# Substitutions in a minibinder for Replication factor A protein 3

The target is Replication factor A protein 3 from Pucciniomycotina.

Target sequence: MERPTPRVNSARLQDHIGKTVRLIGKVISLEGESALLETSDSGQVTVKLSRTSNFADVYVEVIGRVSEDLSITELASINMGDKIDMDLVEKTVELTHRHPDIFPSSE

Starting binder sequence: KIKEFFEELAEFVKKNFGGNFSEPFEFVLNMFEQDGIPISKKDKKEIREVFKEFVGEPIPKDSKLYKILYN

This is the structural model for those sequences.
């Protein structure tokens, strides 16, 4: 019924400026109101944390809006544990965009 | 279609995950749930066929994957 939020990696961020995306990343650092995440395509993305943010695990999934500077403003997040295969994550990102009949997106 | 999606996944898993094929499928199926994408009984049948075809081993009956696909 509702359309899924598109899943992205670093390379896809510029195509989603102003849009809400879903991204799994490895937390590299937490500094006050922001976090730096390593993405599935080995990039980095800055996440502007919400007041209710709780990045507690090594891997997190962020749902947020992409800004023009390619940072993500967090709307929600999910702690994903400490054992995520980021090559698998990258493959799933690729597959979701290659199968718009299953994962409809702005593309 | 769902079958094509999982065929591509299965090729990747076979190449990169050695002898543990259930965990990657479980990860992806959990992703579908998180995204709110329904998986019909027909879809589950097709995914089981892909697993059988590409993996060549039965899905472990005590796995989360079995529970998801055989509900």
């Amino acid at each position: 019924m509702e359309r899924p939020t598109p899943r992205v990696n670093s390379a896809r961020l510029q195509d989603h400026i102003g849009k809400t995306v879903r991204l799994i990343g490895k937390v590299i650092s937490l500094e006050g109101e922001s976090a730096l995440l390593e993405t599935s395509d080995s990039g980095q993305v800055t996440v502007k944390l919400s007041r209710t943010s709780n990045f507690a695990d090594v891997y997190v999934e962020v749902i947020g809006r992409v800004s023009e500077d390619l940072s993500i403003t967090e709307l929600a997040s999910i702690n994903m544990g400490d054992k995520i295969d980021m090559d698998l994550v990258e493959k799933t990102v690729e597959l979701t965009h290659r199968h718009p009949d299953i994962f409809p997106s702005s593309e | 279609k769902i079958k094509e999606f999982f065929e591509e996944l299965a090729e990747f898993v076979k190449k990169n995950f050695g002898g543990n094929f259930s965990e990657p499928f479980e990860f992806v199926l959990n992703m579908f749930e998180q995204d709110g994408i329904p998986i019909s009984k027909k879809d589950k049948k097709e995914i089981r066929e892909v697993f059988k075809e590409f993996v060549g081993e039965p899905i472990p009956k005590d796995s989360k994957l079995y529970k998801i696909l055989y509900n």

All structures and binding changes here are computed predictions, not measurements.

## Design 1: Glu23 to Lys

Binder Glu23, in helix 2, has no steady target contact. Is Lys predicted to improve on the parent sequence, the best design so far?

Result: No, it is on par, and the parent stays. Lys23 also makes no lasting contact, which probably explains why reversing the charge matters little.

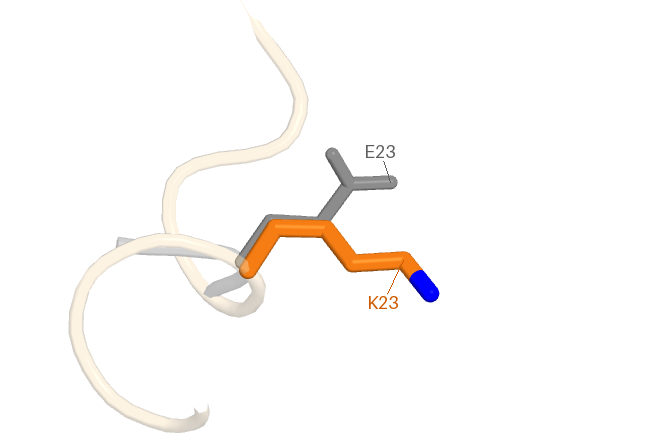
Glu23 to Lys, with the old side chain gray and the new one orange; target residues, blue in these views, are too distant to appear. Each close-up shows one of several predicted models, with close polar atoms joined by dashes; the description keeps to bonds found in a majority of the models.

## Design 2: Met31 to Ile

Binder Met31, in helix 2, rests against target Arg7, Thr92, Thr96 and Phe103. Is Ile likely to gain or lose affinity?

Result: A gain is predicted, and Ile31 is carried forward. It keeps only Arg7 and Thr92, while binder Gln34 gains a backbone hydrogen bond with target Arg22. The shorter, less flexible side chain may let the helix settle more favorably.

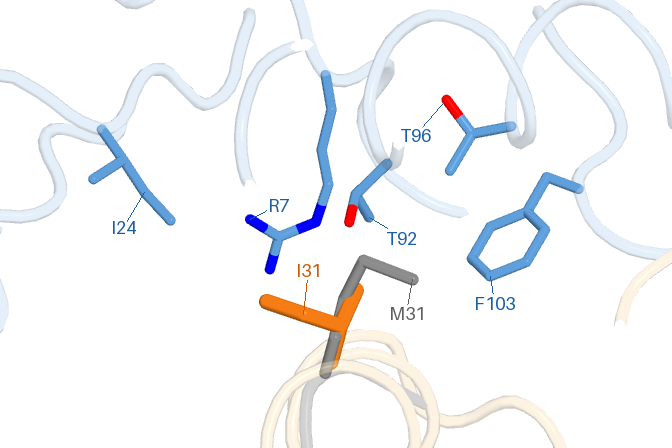
Met31 to Ile, with target Arg7, Ile24, Thr92, Thr96 and Phe103.

## Design 3: Lys1 to Ser, Phe17 to Leu

Binder Lys1 forms a backbone hydrogen bond with target Asp101, and binder Phe17, in a loop, lies against target Asp85 and Leu88. Do these substitutions enhance binding?

Result: Yes, predicted binding is enhanced, and both join the parent sequence. Ser1 keeps the backbone bond, while Leu17 only grazes Asp85. The contacts do not explain the gain, and neither substitution can be credited alone.

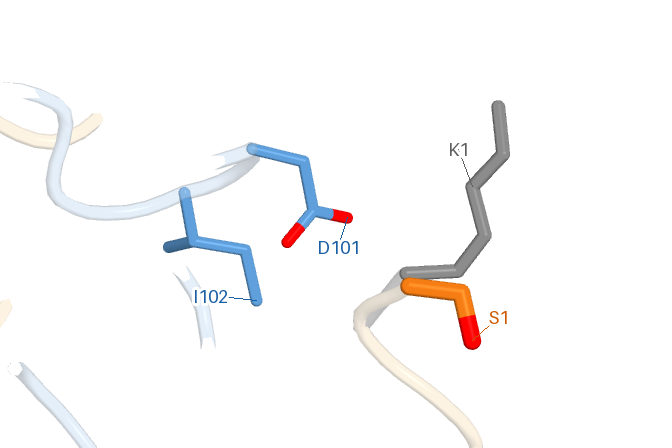
Lys1 to Ser, with target Asp101 and Ile102.

## Design 4: Glu8 to Ser, Asp35 to Glu

Binder Glu8, in helix 1, touches target Leu95, forms a salt bridge with Arg98 and hydrogen-bonds to His99. Binder Asp35, in helix 2, forms salt bridges with target Arg7 and Arg22 and touches Phe103. Would this variant bind less well than the parent?

Result: Yes, it is expected to bind less well and is dropped. Ser8 retains only Leu95. Glu35 still pairs with Arg7 but loses the salt bridge to Arg22, and binder Ile31 slips off target Thr92. Either lost charge pair could contribute.

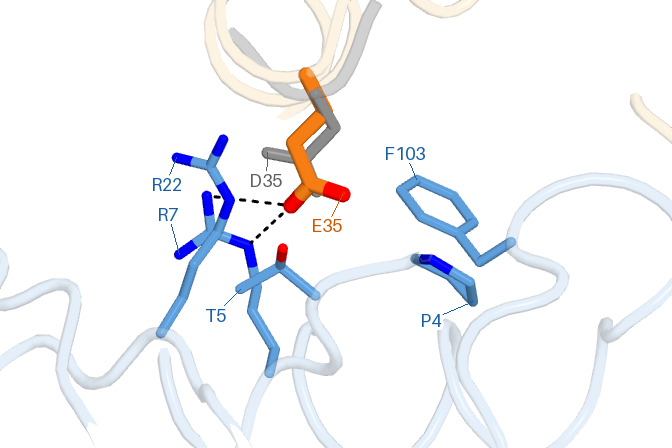
Asp35 to Glu, with target Pro4, Thr5, Arg7, Arg22 and Phe103.

## Design 5: Glu4 to Val, Val13 to Ala, Glu23 to Lys

Binder Glu4, in helix 1, brushes target His99, while binder Val13 and Glu23 have no steady target contact. Is this variant predicted to bind more strongly?

Result: No, it appears comparable, so the parent stands. Val4 sits more fully against His99, and binder Phe27 and Ile31 pick up target Thr92 and Phe103, respectively, without evident benefit.

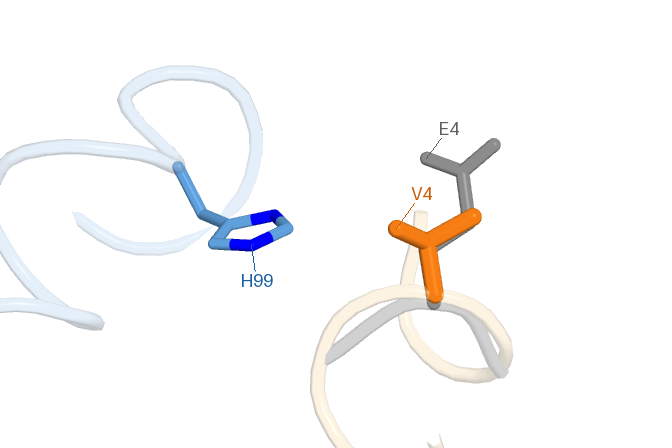
Glu4 to Val, with target His99.

## Design 6: Phe32 to Arg

Binder Phe32, in helix 2, nestles against target Ile102 and Phe103. Would Arg hurt the binder's grip?

Result: Yes, predicted binding weakens greatly, and Arg is discarded. Arg32 hydrogen-bonds to the backbone of Ile102 and still touches Phe103, but binder Asp35 loses its packing against target Arg7 and Phe103. A charged side chain is probably a poor replacement for an aromatic ring on this hydrophobic patch.

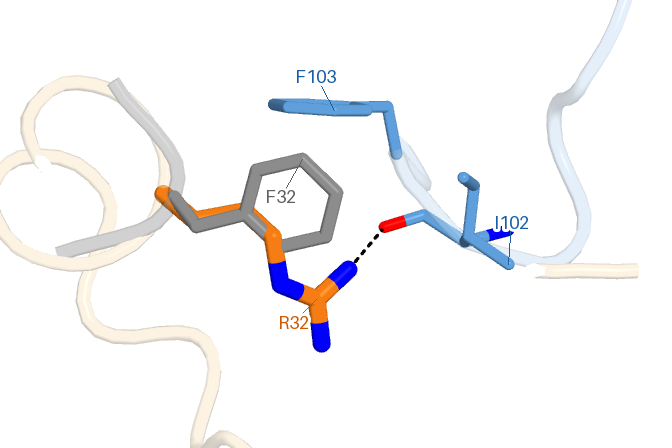
Phe32 to Arg, with target Ile102 and Phe103.

## Design 7: Ser22 to Leu, Glu26 to Leu, Val55 to Asn

Binder Ser22 and Glu26, in helix 2, and Val55, in helix 3, all lack steady target contacts. Is this variant an improvement?

Result: Yes, an improvement is predicted, and all three are carried forward. None of the new residues engages the target, and binder Phe12 loses target Leu88, so contacts offer no explanation. Leucine favors helices and might steady helix 2, but no substitution is isolated here.

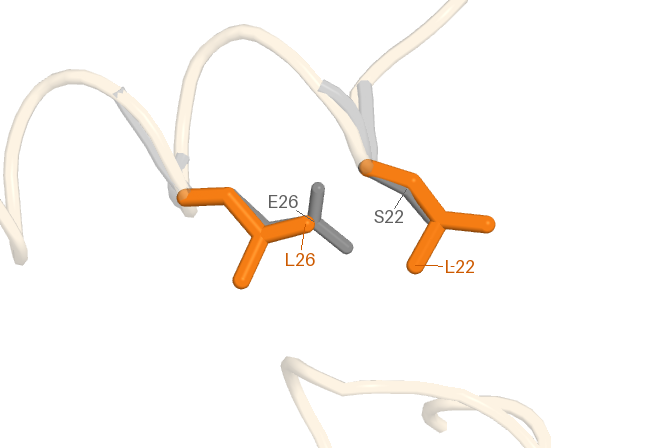
Ser22 to Leu and Glu26 to Leu, with no target residue near enough to draw.

## Design 8: Glu4 to Asp, Leu9 to Ala, Phe12 to Gly

In binder helix 1, Glu4 grazes target His99, Leu9 brushes target Leu88 and Leu95, and Phe12 lies against target Asp87 and Lys91. Is affinity likely to rise or fall?

Result: It is predicted to fall sharply, and the parent is kept. Asp4 and Ala9 make only glancing contacts, and Gly12 hardly reaches Lys91. Removing large hydrophobic side chains probably loosens the packing, and glycine may also destabilize the helix.

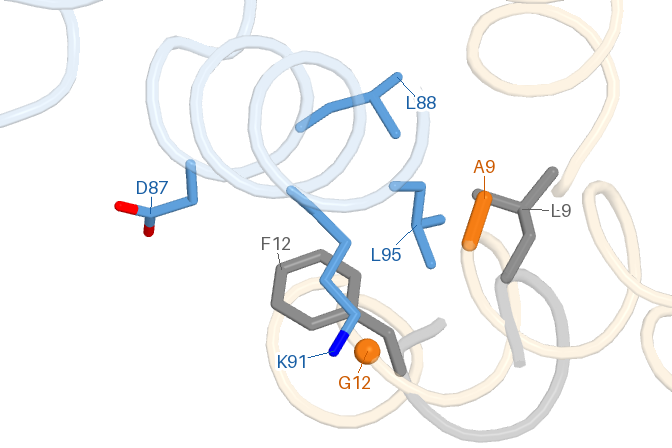
Phe12 to Gly and Leu9 to Ala, with target Asp87, Leu88, Lys91 and Leu95.

## Design 9: Phe12 to Tyr, Ile31 to Met, Asp35 to Glu

Binder Phe12 touches target Asp87 and Lys91, binder Ile31 touches target Arg7 and Thr92, and binder Asp35 pairs with target Arg7 and Arg22. Is binding enhanced?

Result: No, modelled binding is greatly diminished, and the design is dropped. Tyr12 hydrogen-bonds to the backbone of Asp87, and Met31 regains target Thr96 and Phe103. However, Arg22 loses both its salt bridge to position 35 and its backbone bond with binder Gln34. That may contribute, although any of the substitutions could share the blame.

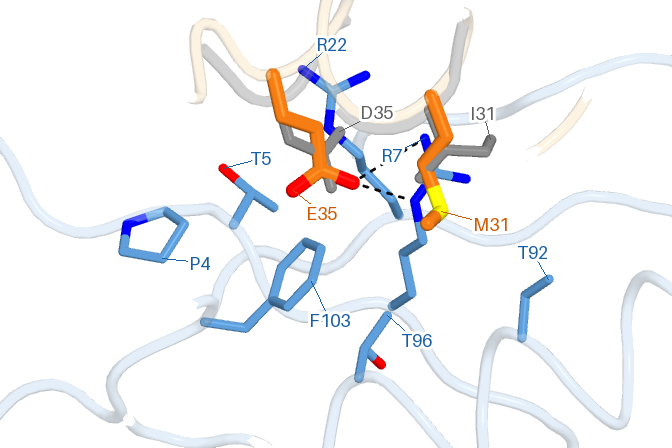
Asp35 to Glu and Ile31 to Met, with target Pro4, Thr5, Arg7, Arg22, Thr92, Thr96 and Phe103.

## Design 10: Glu7 to Leu

Binder Glu7, in helix 1, makes no lasting target contact. Would Leu bind less well?

Result: No, it is expected to bind about as well, and the parent stays. Leu7 finds no hydrophobic partner on the target.

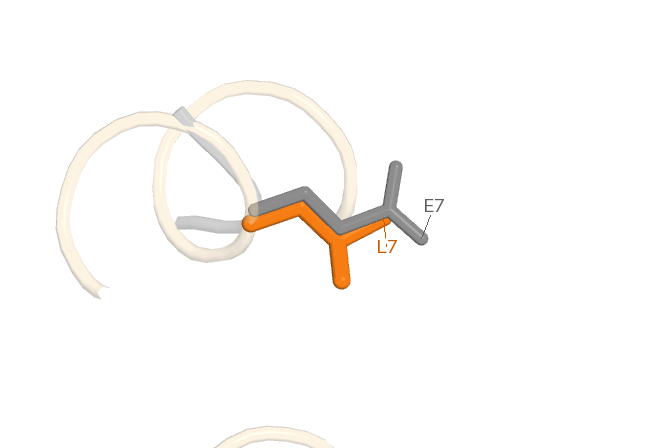
Glu7 to Leu, with no target residue in range.

## Design 11: Glu4 to Val

Binder Glu4 only skims target His99. Is Val alone predicted to bind more strongly?

Result: No, it appears comparable and is not adopted. Val4 leans on His99, but this small contact seems to add little.

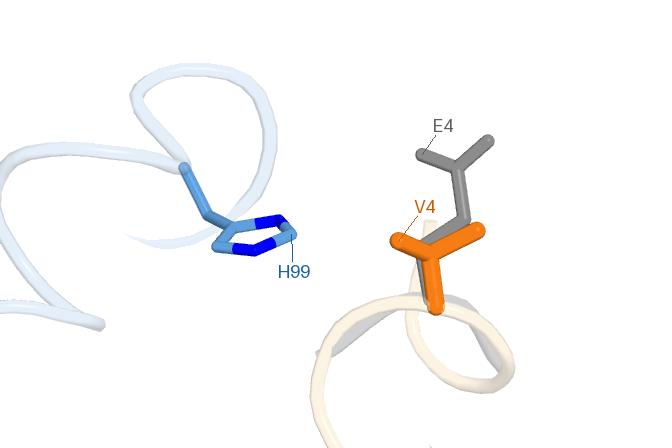
Glu4 to Val, beside target His99.

## Design 12: Glu7 to Leu, Glu23 to Lys, Ser63 to Thr

Binder Glu7, Glu23 and the loop residue Ser63 have no steady hold on the target. Would replacing them hurt the grip?

Result: No, predicted binding holds steady, and the parent remains. The replacements stay out of the interface, and a new contact between binder Leu17 and target Leu88 brings no apparent advantage.

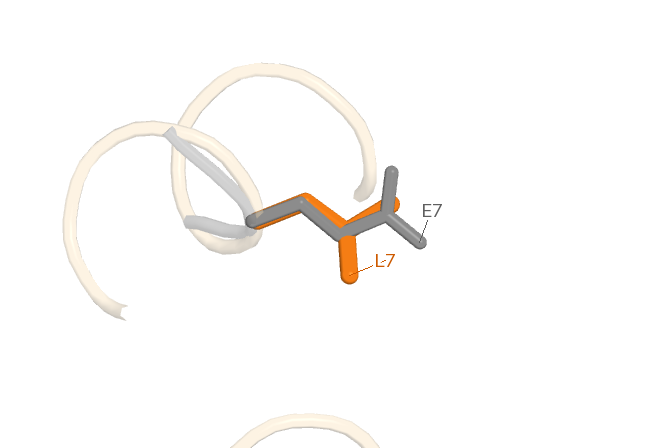
Glu7 to Leu, with no target residue close by.

## Design 13: Ile2 to Leu, Phe12 to Met, Phe32 to Ile

Binder Ile2 touches target Ile102, binder Phe12 touches target Asp87 and Lys91, and binder Phe32 covers target Ile102 and Phe103. Is this variant an improvement?

Result: No, it is a large predicted step backward and is set aside. Leu2 keeps Ile102, and Met12 trades Asp87 for target Leu95. Ile32 loses Ile102 and scarcely reaches Phe103. Hydrophobicity alone may not replace a broad ring, though the individual effects cannot be separated.

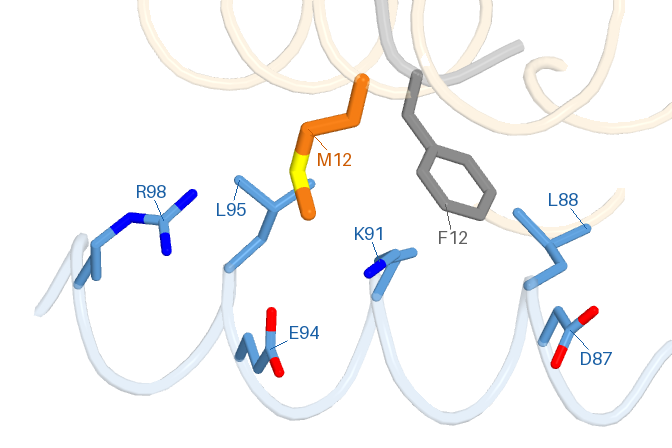
Phe12 to Met, with target Asp87, Leu88, Lys91, Glu94, Leu95 and Arg98.

## Design 14: Glu49 to Asp

Binder Glu49, in helix 3, has no steady target contact. Is Asp likely to gain or lose affinity?

Result: Likely neither; predicted affinity holds, and the parent stays. Asp49 keeps the charge and likewise leaves the target alone.

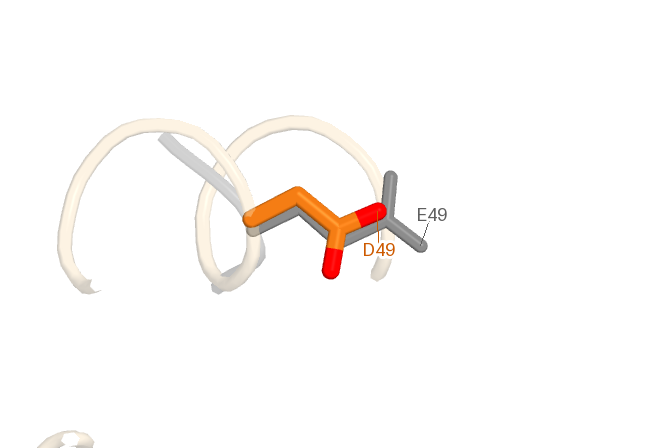
Glu49 to Asp, with no target residue near enough to show.

## Design 15: Glu23 to Lys, Glu33 to Lys

Neither binder Glu23 nor Glu33, both in helix 2, steadily touches the target. Does reversing their charges enhance binding?

Result: No, computed binding is essentially unaltered, and neither is kept. The lysines find no target partner, suggesting that charge matters little at these positions.

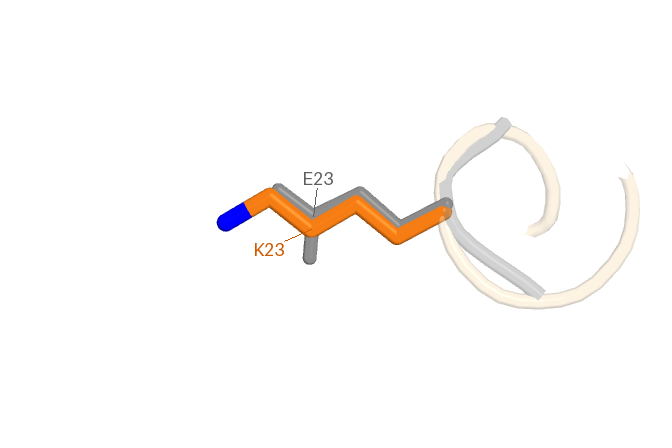
Glu23 to Lys, with no target residue in range.

## Design 16: Phe21 to Tyr, Lys52 to Leu

Binder Phe21, in helix 2, and Lys52, in helix 3, lack lasting target contacts. Would this variant bind less well?

Result: No, it is predicted to bind about as well, leaving the parent in place. Neither replacement engages the target.

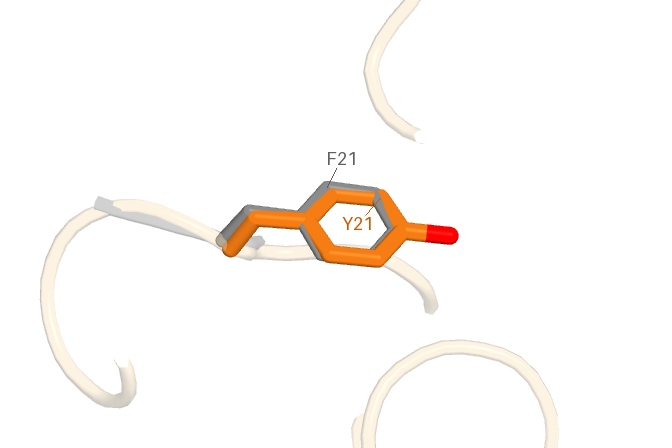
Phe21 to Tyr, with no target residue nearby.

## Design 17: Leu22 to Ser, Ile31 to Met

Binder Leu22 has no steady target contact, while binder Ile31 rests on target Arg7 and Thr92. Is restoring their starting residues predicted to strengthen binding?

Result: No, binding appears weaker, and both reversions are dropped. Met31 adds target Thr96, and Ser22 remains out of contact. This fits the advantage of Ile in Design 2, though Ser22 may contribute.

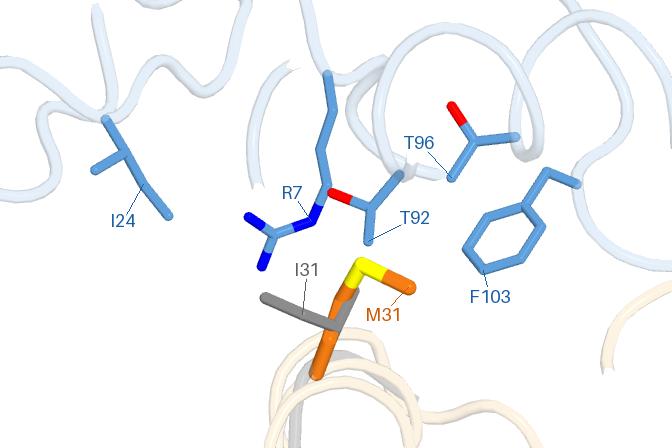
Ile31 to Met, with target Arg7, Ile24, Thr92, Thr96 and Phe103.

## What this target wants from a binder

Design 7 is the best overall and is predicted to bind far better than the start. It carries Lys1 to Ser, Phe17 to Leu, Ser22 to Leu, Glu26 to Leu, Met31 to Ile and Val55 to Asn.

Final binder sequence: SIKEFFEELAEFVKKNLGGNFLEPFLFVLNIFEQDGIPISKKDKKEIREVFKEFNGEPIPKDSKLYKILYN

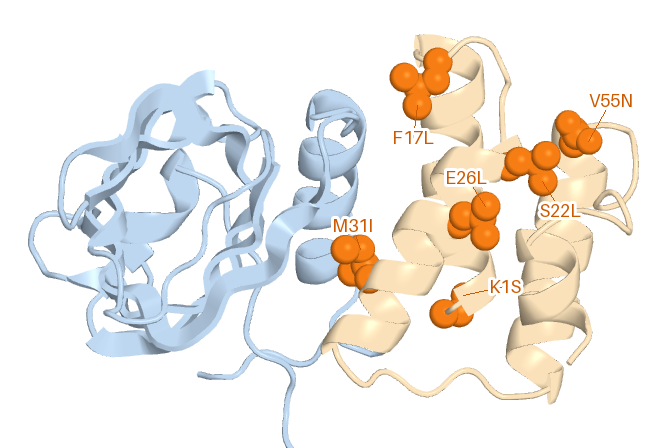
The final complex, with the target pale blue, the binder pale orange and the side chains that differ from the start as orange spheres.

The predictions favor hydrophobic coverage of the target's helix around Leu88 to Leu95 and its loop at Ile102 and Phe103. Binder Phe5 spans both, Phe12, Pro24 and Phe27 line the helix, and Ile2, Phe32 and Ile37 meet the loop. Phe is favored over Arg at binder position 32, and compact Ile over Met at 31. Phe12 also looks worth keeping, although it was only ever replaced alongside other residues.

The favored designs keep acids opposite the target's arginines: binder Glu8 at Arg98, and the short Asp35 at both Arg7 and Arg22. Evidence for each comes only from combined substitutions.

The predictions argue against putting a positive charge on the hydrophobic loop, stripping large side chains from helix 1, or lengthening Asp35. Extra contacts alone do not assure better predicted binding, and most substitutions away from the interface leave it unchanged.